A proline sits near the end of a long surface loop on this target, offering a small nonpolar ring among charged and polar neighbors. The target is the damage-inducible protein DinB from Rhodobacterales, and the binder is an 85-residue minibinder. Every structure and every verdict on binding here comes from computation, not experiment.

The target sequence: MNSQDPTRPFRLMARNNRLTNFRLGQTLRQLAPSEWEAPRSGFFPSLRSTLNHLLTVDLFYVDALEGGTTGFSHRETPEPYPDLDDLIAAQAEVDQRLIDFCEGLAPADLDRVVEVHRPDRVQREPLPELLLHMSHHATHHRGQVHAMLAATSIAPPPQFDEFLTRDATPARRDEMRALGWSEDYLAS

The starting binder: QEEFDWNKDDDDDDDDEGLSPMQKRYKKFKKKIRRKIEFLKRQLQKLIDAGDDGDGDDEAKRQQEIADTLREITYYLAFLLYDLF

Backbone model:
Amino acid sequence: MNSQDPTRPFRLMARNNRLTNFRLGQTLRQLAPSEWEAPRSGFFPSLRSTLNHLLTVDLFYVDALEGGTTGFSHRETPEPYPDLDDLIAAQAEVDQRLIDFCEGLAPADLDRVVEVHRPDRVQREPLPELLLHMSHHATHHRGQVHAMLAATSIAPPPQFDEFLTRDATPARRDEMRALGWSEDYLAS
Amino acid sequence: QEEFDWNKDDDDDDDDEGLSPMQKRYKKFKKKIRRKIEFLKRQLQKLIDAGDDGDGDDEAKRQQEIADTLREITYYLAFLLYDLF
Repeated sequence: MNSQDPTRPFRLMARNNRLTNFRLGQTLRQLAPSEWEAPRSGFFPSLRSTLNHLLTVDLFYVDALEGGTTGFSHRETPEPYPDLDDLIAAQAEVDQRLIDFCEGLAPADLDRVVEVHRPDRVQREPLPELLLHMSHHATHHRGQVHAMLAATSIAPPPQFDEFLTRDATPARRDEMRALGWSEDYLAS
Repeated sequence: QEEFDWNKDDDDDDDDEGLSPMQKRYKKFKKKIRRKIEFLKRQLQKLIDAGDDGDGDDEAKRQQEIADTLREITYYLAFLLYDLF
């Protein structure tokens, strides 16, 4: 791995996002069926509404990163993934699309402007800033989910803000094994 | 007990002239959101009116349902007022 590669941080971001969402999905599968949609304190009414928001925004932005013009359609149903297992599968799929996008970046791509198509305008964002926003957005909403999980049978929930690839908890080793990832891959 | 029908009344809207397919879908989506909000307002009013006849245990449950309904109204209003992403 070339430590001078300016695209490497974005590959790490995408891989960490996938790993974090894998842990989250494994955690969510421990919920009693009623806990997924139960009303909860916070801005979003439930775990289901919060996680549908995170997923549909990821689908929207990943479509734009890939050159799409119709990703806003994911915003035209409030909770298009009402089933927990369907949501987990869809999140895993879009997380892999983000990894694939970031693995394909060349240094010159970091000067690109991404077009984000909305009904009334085309939003134009520098590519690195859009990727950073996606990371901030995911962390923000996973924090909301973490707070909600503290009131469920899962309490205390595991950390979803694990940042460092080299100073991670032992649980990451089991998660890496489940994903089929080596530490060399995660760091590359 | 009344439930909201997300699929009710997909009217053709003559105001759609000059709109792209994406704009038409978004306009229909906002219309559905407004209908959901009006439904929730009616449910809220029923909960408020029922308090005249409730007992103590039923009162605590009613107050929780009022809070949940208000939270839902706020959530759907955000689809009309803010882009949540």

That proline is the target's P78. In the starting model, the binder's F29, on helix 1, and Y76 and F79, on helix 2, gather around it. Helix 1 also reaches the target's E76, F72 and P119, while helix 2 lies along the loop from P39 to P45. Each step applies a few swaps to the working design, the best one so far.

The first step makes Q23R, F29L, Y75Q and L84F, and the calculation strongly disfavors it. Binder Q23 had hydrogen-bonded to the backbone of target P119, F29 had covered the target's E76 to P78, and Y75 had rested on its F44, P45 and S49 while hydrogen-bonding to E79. Only L84 lacked a steady contact. The variant has no reliable pose, so removing two interface rings is a plausible cause, but an unproven one.

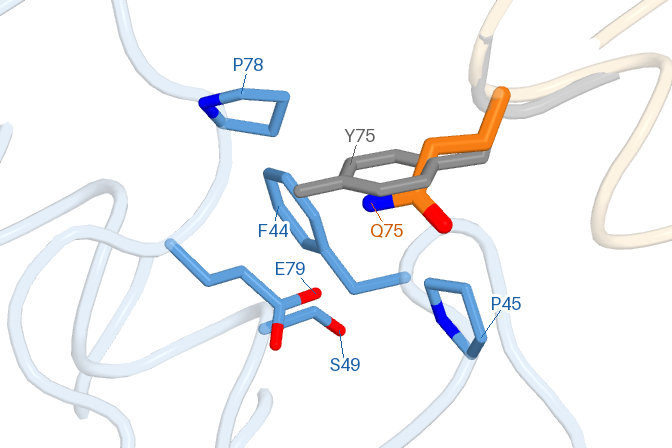
Y75Q, with the variant overlaid on the earlier pose, near target F44, P45 and E79; the old side chain is gray, the new one orange and the target's residues blue. Each close-up shows one of several predicted models, with close polar atoms joined by dashes; only those that persist from model to model count as bonds in the text.

R25K and F85Y come next, giving a much poorer predicted binder. R25, on helix 1, had formed a salt bridge with target E76, and the binder's terminal F85 had leaned on target R75. Lysine keeps the charge and tyrosine keeps the ring, yet the model cannot place the binder with confidence. The old contacts do not explain so large a drop.

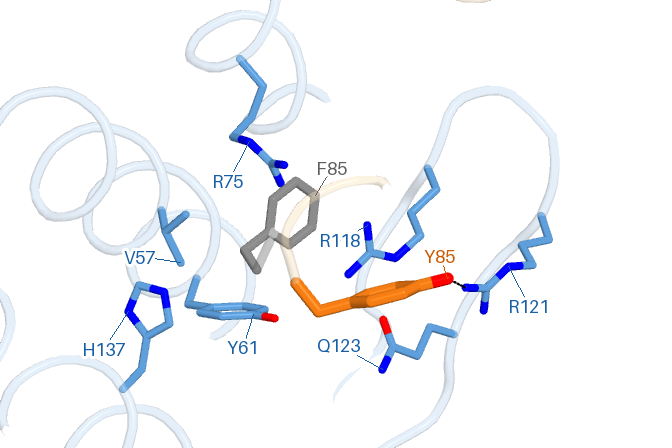
F85Y among target V57, Y61, R75 and H137.

With M22Y, R25Q, F29M and F85L, the design falls far behind in the prediction. Binder M22 had lain against target R118 and P119, where a rigid tyrosine may fit less easily. Glutamine gives up the charge that paired with E76, and the binder loses its rings at 29 and 85. No dependable pose emerges to separate these effects.

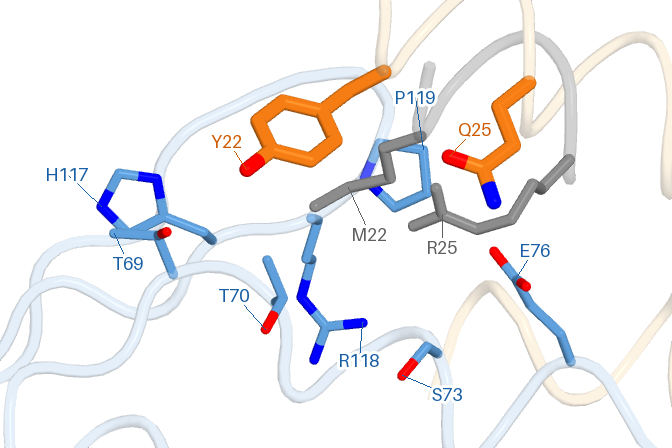
M22Y and R25Q near target E76, R118 and P119.

E72Y and A78M, both on helix 2, are predicted to be beneficial. The old glutamate only grazed target P45, and the alanine hardly reached target F43. Now the tyrosine packs against P45, and the methionine against F43 and F44. Aromatic rings pair well with proline, and methionine molds itself to phenylalanines, so either could contribute. Both swaps enter the working design.

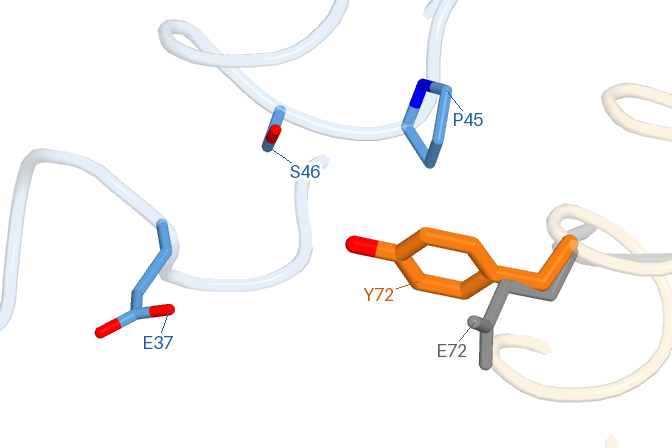
E72Y beside target E37, P45 and S46.

The following step, R71D with Y72I, is disfavored by the calculation. Binder R71 had lain along target R40 and hydrogen-bonded to its backbone, whereas the short aspartate makes no lasting contact. Isoleucine only brushes target P45. Binder M22 picks up target F72, but that apparently does not make up for the lost reach of helix 2. The working design stays as it is.

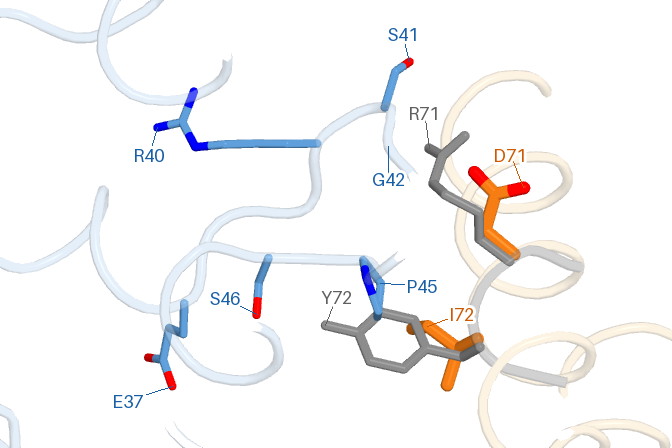
R71D and Y72I near target R40, G42 and P45.

R25L, Y26D, T74R and F85M together yield a better predicted binder. On helix 1, L25 trades the salt bridge for packing on target S73 and E76. D26 keeps the tyrosine's contacts with target F72 and P119 and adds a salt bridge to R75. On helix 2, R74 reaches the backbone of target G42 and F43, where threonine had no steady partner. The backbone of binder residue 85 shifts its hydrogen bonding from target H137 to Y61 and H133. Elsewhere, binder M22 gains target T70 and F72, and Q23 bonds to D120. The added polar contacts may help, though no swap can claim the credit alone. All four are carried forward.

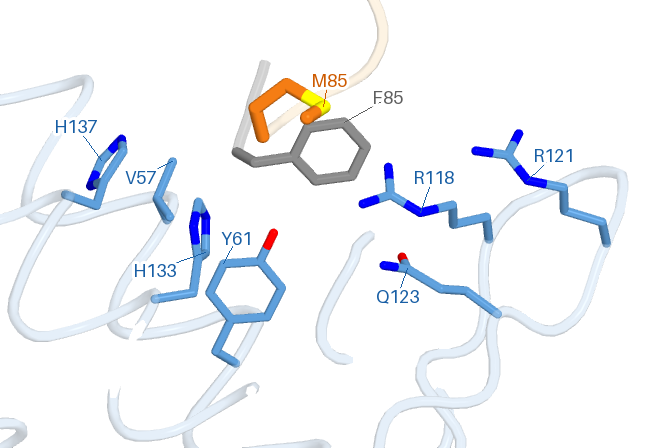
F85M near target Y61, H133 and H137.

The calculation next meets Q23M, D26F, Y76L and M85E, and disfavors them heavily. Methionine cannot replace binder Q23's hydrogen bonds to target P119 and D120, and phenylalanine cannot form D26's salt bridge. Leucine removes a ring from target P78, while glutamate adds charge to a tail that had bonded through its backbone. Any of these could matter, as the resulting pose is too uncertain to read.

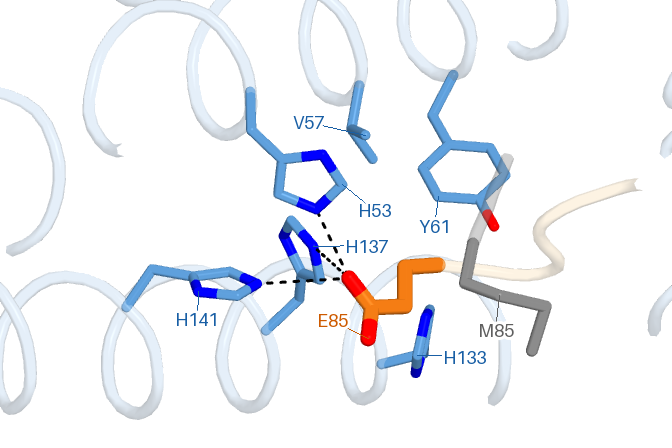
M85E near target H53, Y61, H133 and H137.

M22Q, K30R, Y75H and Y76R come out far behind in the prediction. Binder K30 barely reached target R75, but the others were well engaged: M22 with the target's T70, F72, R118 and P119, Y75 with its F44 and P45 loop, and Y76 with P78. More polar side chains probably suit these largely nonpolar contacts poorly, although there is no trustworthy pose to confirm it.

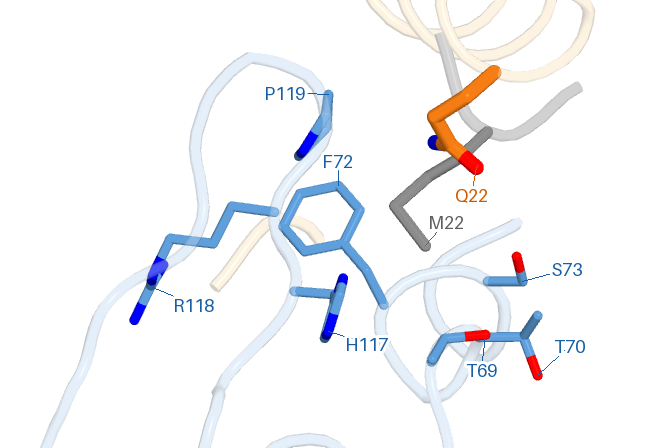
M22Q, with the variant overlaid on the earlier pose, near target T70, F72, R118 and P119.

F79Q and D83Y are predicted to be deleterious. Binder F79 had spanned target R75 and P78, and glutamine keeps only P78. In the tail, tyrosine gives up D83's salt bridge to target R121 and finds no steady replacement. The interface also shifts: binder W6, K32 and Y82 gain contacts, while Q23 loses target D120, D26 loses R75 and M78 loses F44. The lost charge pairs and smaller side chain at 79 plausibly outweigh the gains.

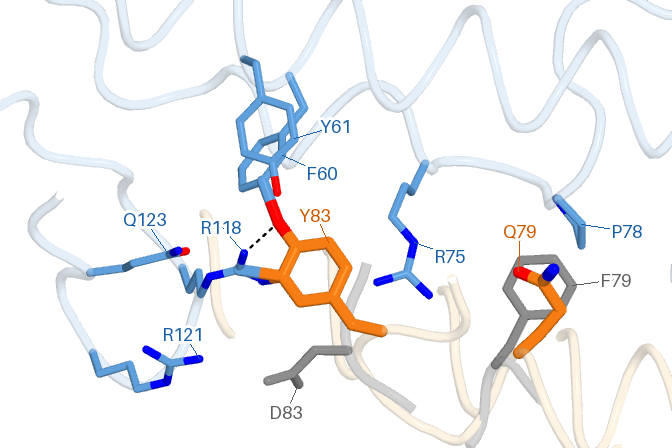
F79Q and D83Y near target R75, P78 and R121.

A step combining F29M, K32Q, Y75F and L84F gives a far poorer predicted binder. F29 had covered the target from R75 through P78, but methionine touches only E76. Binder Q32 loses lysine's faint contact with that glutamate. The new F75 keeps its packing and adds target P78, but has no hydroxyl to bond to E79. Binder residue 84 moves from target V57, F60 and F72 to F43, F44 and H53, losing its backbone bond to R118, and D26's salt bridge disappears. This suggests that both the broad ring at 29 and the hydroxyl at 75 matter, though neither is tested alone.

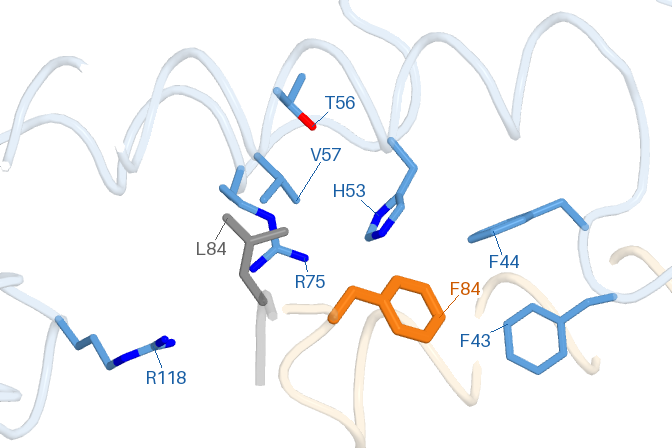
L84F near target F43, F44, H53 and V57.

F29N, I33R, Y75L and F79Y are sharply disfavored by the calculation. Binder F29, I33 and F79 had all touched target P78, and each becomes more polar, while leucine removes both ring and hydroxyl at 75. The model finds no convincing placement, as might be expected if the nonpolar cradle around the proline is disrupted.

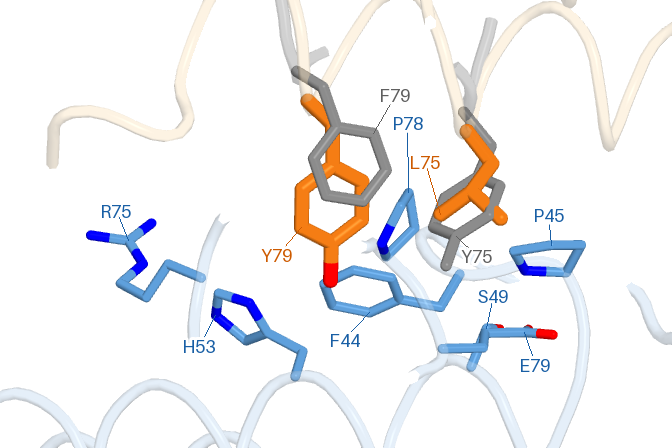
Y75L and F79Y near target F44, P45, P78 and E79.

With D11G, M22L, L25H and L77K, the design comes out ahead in the prediction. Binder positions 11 and 77 make no steady target contact before or after. L22 keeps target F72 and R118, exchanging T70 and P119 for H117. H25 retains target S73 and E76, adds F72, and hydrogen-bonds to the backbone of R75, combining packing and polarity as leucine cannot. Binder W6, K32 and Y72 gain target T77, E76 and P39, respectively, while D26 loses its salt bridge, M78 loses F44 and L84 loses V57. The helix 1 swaps are the likeliest contributors, and all four join the working design.

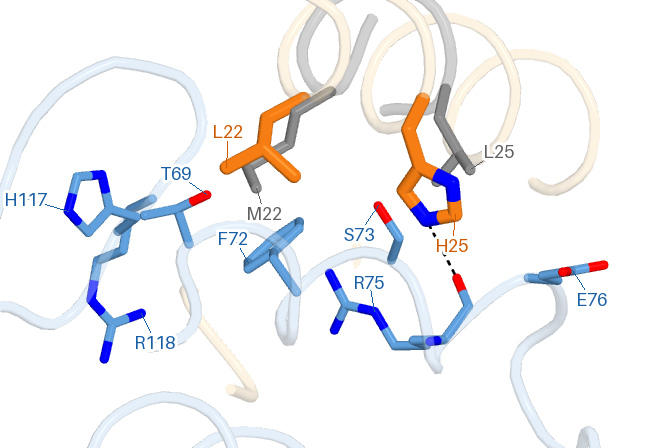
M22L and L25H near target F72, R75, E76 and H117.

L22F, R74A, Y76S and F79I are predicted to be strongly deleterious. Phenylalanine puts more bulk where binder L22 met target F72, H117 and R118. R74 was by now only skimming target G42, so its contact seems a small loss. Removing both helix 2 rings from target P78 is a likelier cause, but the modelled pose is too doubtful to tell.

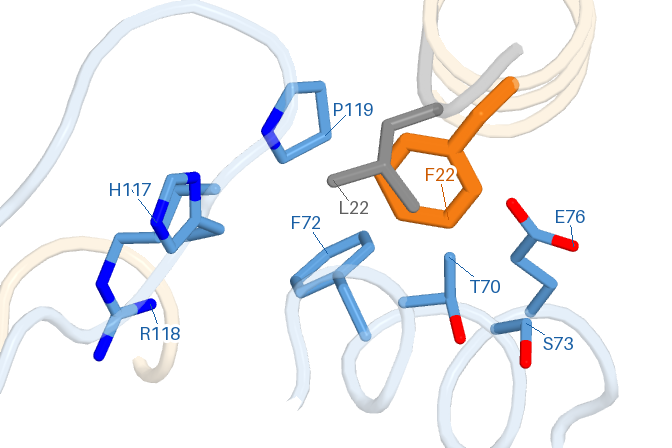
L22F near target F72, H117 and R118.

The prediction puts L22M, D26Y, Y72W and R74Q far behind. Binder M22 touches target T70 and P119 instead of F72, H117 and R118. Y26 adds target E76 to its contacts, W72 keeps P45 but loses P39, and Q74 packs on F43 and bonds to its backbone. Binder H25 exchanges its backbone bond to target R75 for a bond to E76. M22 and Y26 both served in earlier working designs, and the mix of gains and losses does not readily explain the size of the fall.

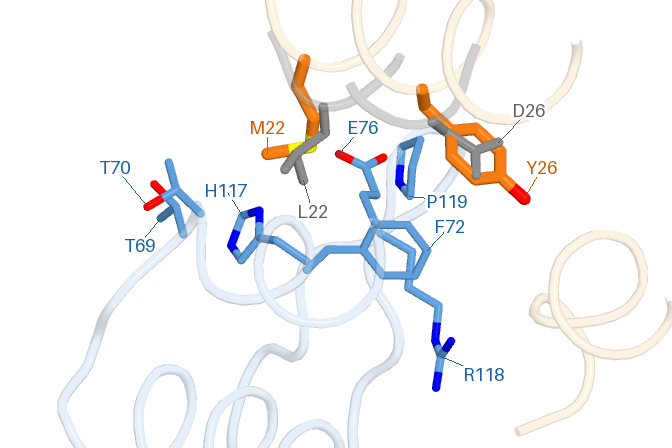
L22M and D26Y near target T70, F72, E76 and P119.

D26N and F29Y make a much poorer predicted binder. Binder D26 had sat against target F72 and P119, and F29 against the stretch from R75 to P78. One swap removes a charge and the other adds a hydroxyl, yet no reliable pose remains. Perhaps position 29 has no room for the hydroxyl, but the asparagine cannot be ruled out.

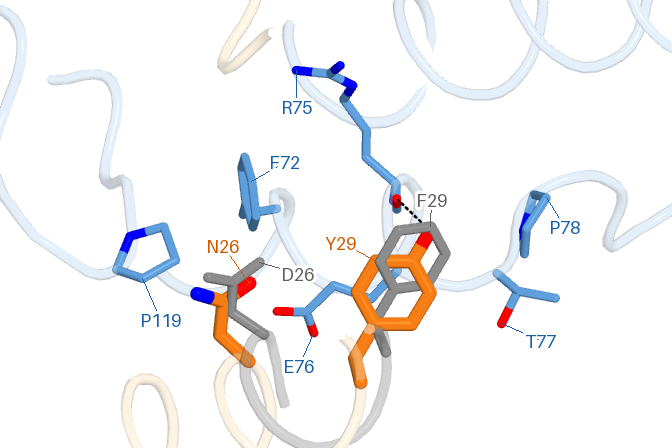
F29Y and D26N near target F72, R75, P78 and P119.

D55G with D68N is predicted to be neutral. Binder position 55 lies in a loop with no steady target contact either way. On helix 2, N68 rests on target P39 as aspartate did, and binder R71 adds a touch on S41. The working design is unchanged.

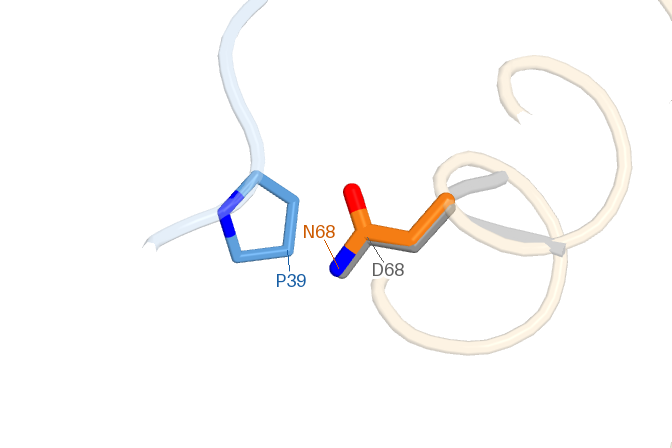
D68N beside target P39.

Pairing G54L with D68N also comes out about level in the prediction. Binder loop position 54 has no steady target contact as glycine or leucine, and N68 again meets target P39. That contact seems to depend little on charge. Neither swap is kept.

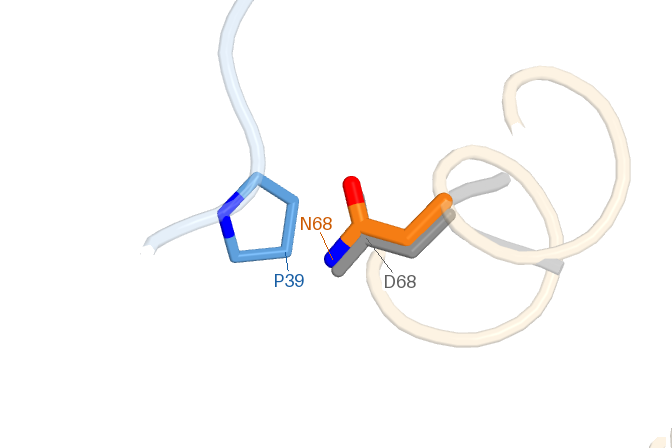
D68N shown with target P39.

The best design overall is the one reached with D11G, M22L, L25H and L77K. It also carries Y26D, E72Y, T74R, A78M and F85M, and is a far better predicted binder than the start, with a confidently modelled interface.

Its sequence: QEEFDWNKDDGDDDDDEGLSPLQKHDKKFKKKIRRKIEFLKRQLQKLIDAGDDGDGDDEAKRQQEIADTLRYIRYYKMFLLYDLM

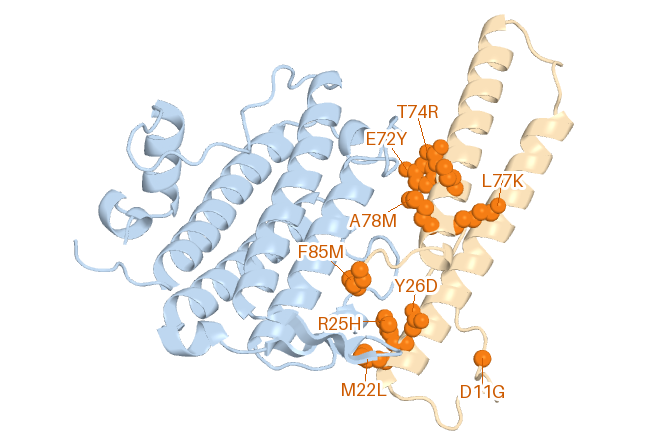
The final complex, with the target pale blue, the binder pale orange and side chains that differ from the start as orange spheres.

Because swaps came in groups, the preferences at single positions remain inferences. The predictions favor a largely aromatic cradle for target P78, built from binder F29, I33, Y76 and F79, with W6 alongside. Along the target's P39 to P45 loop, they favor a long R71, tyrosine at 72, methionine at 78, and Y75, whose hydroxyl reaches target E79. On helix 1, they favor leucine at 22 and histidine at 25 around target F72, aspartate at 26, and Q23 for hydrogen bonds to P119 and D120. The tail ends in a methionine against target V57, F60 and F72, though its contacts shift between models.

Binder positions 54, 55 and 68 appear tolerant of the swaps tried. The changes to avoid are those that disturb the rings at 29, 75, 76 and 79 or the glutamine at 23: every variant that altered one of them is a poorer predicted binder, even when the replacement looks conservative.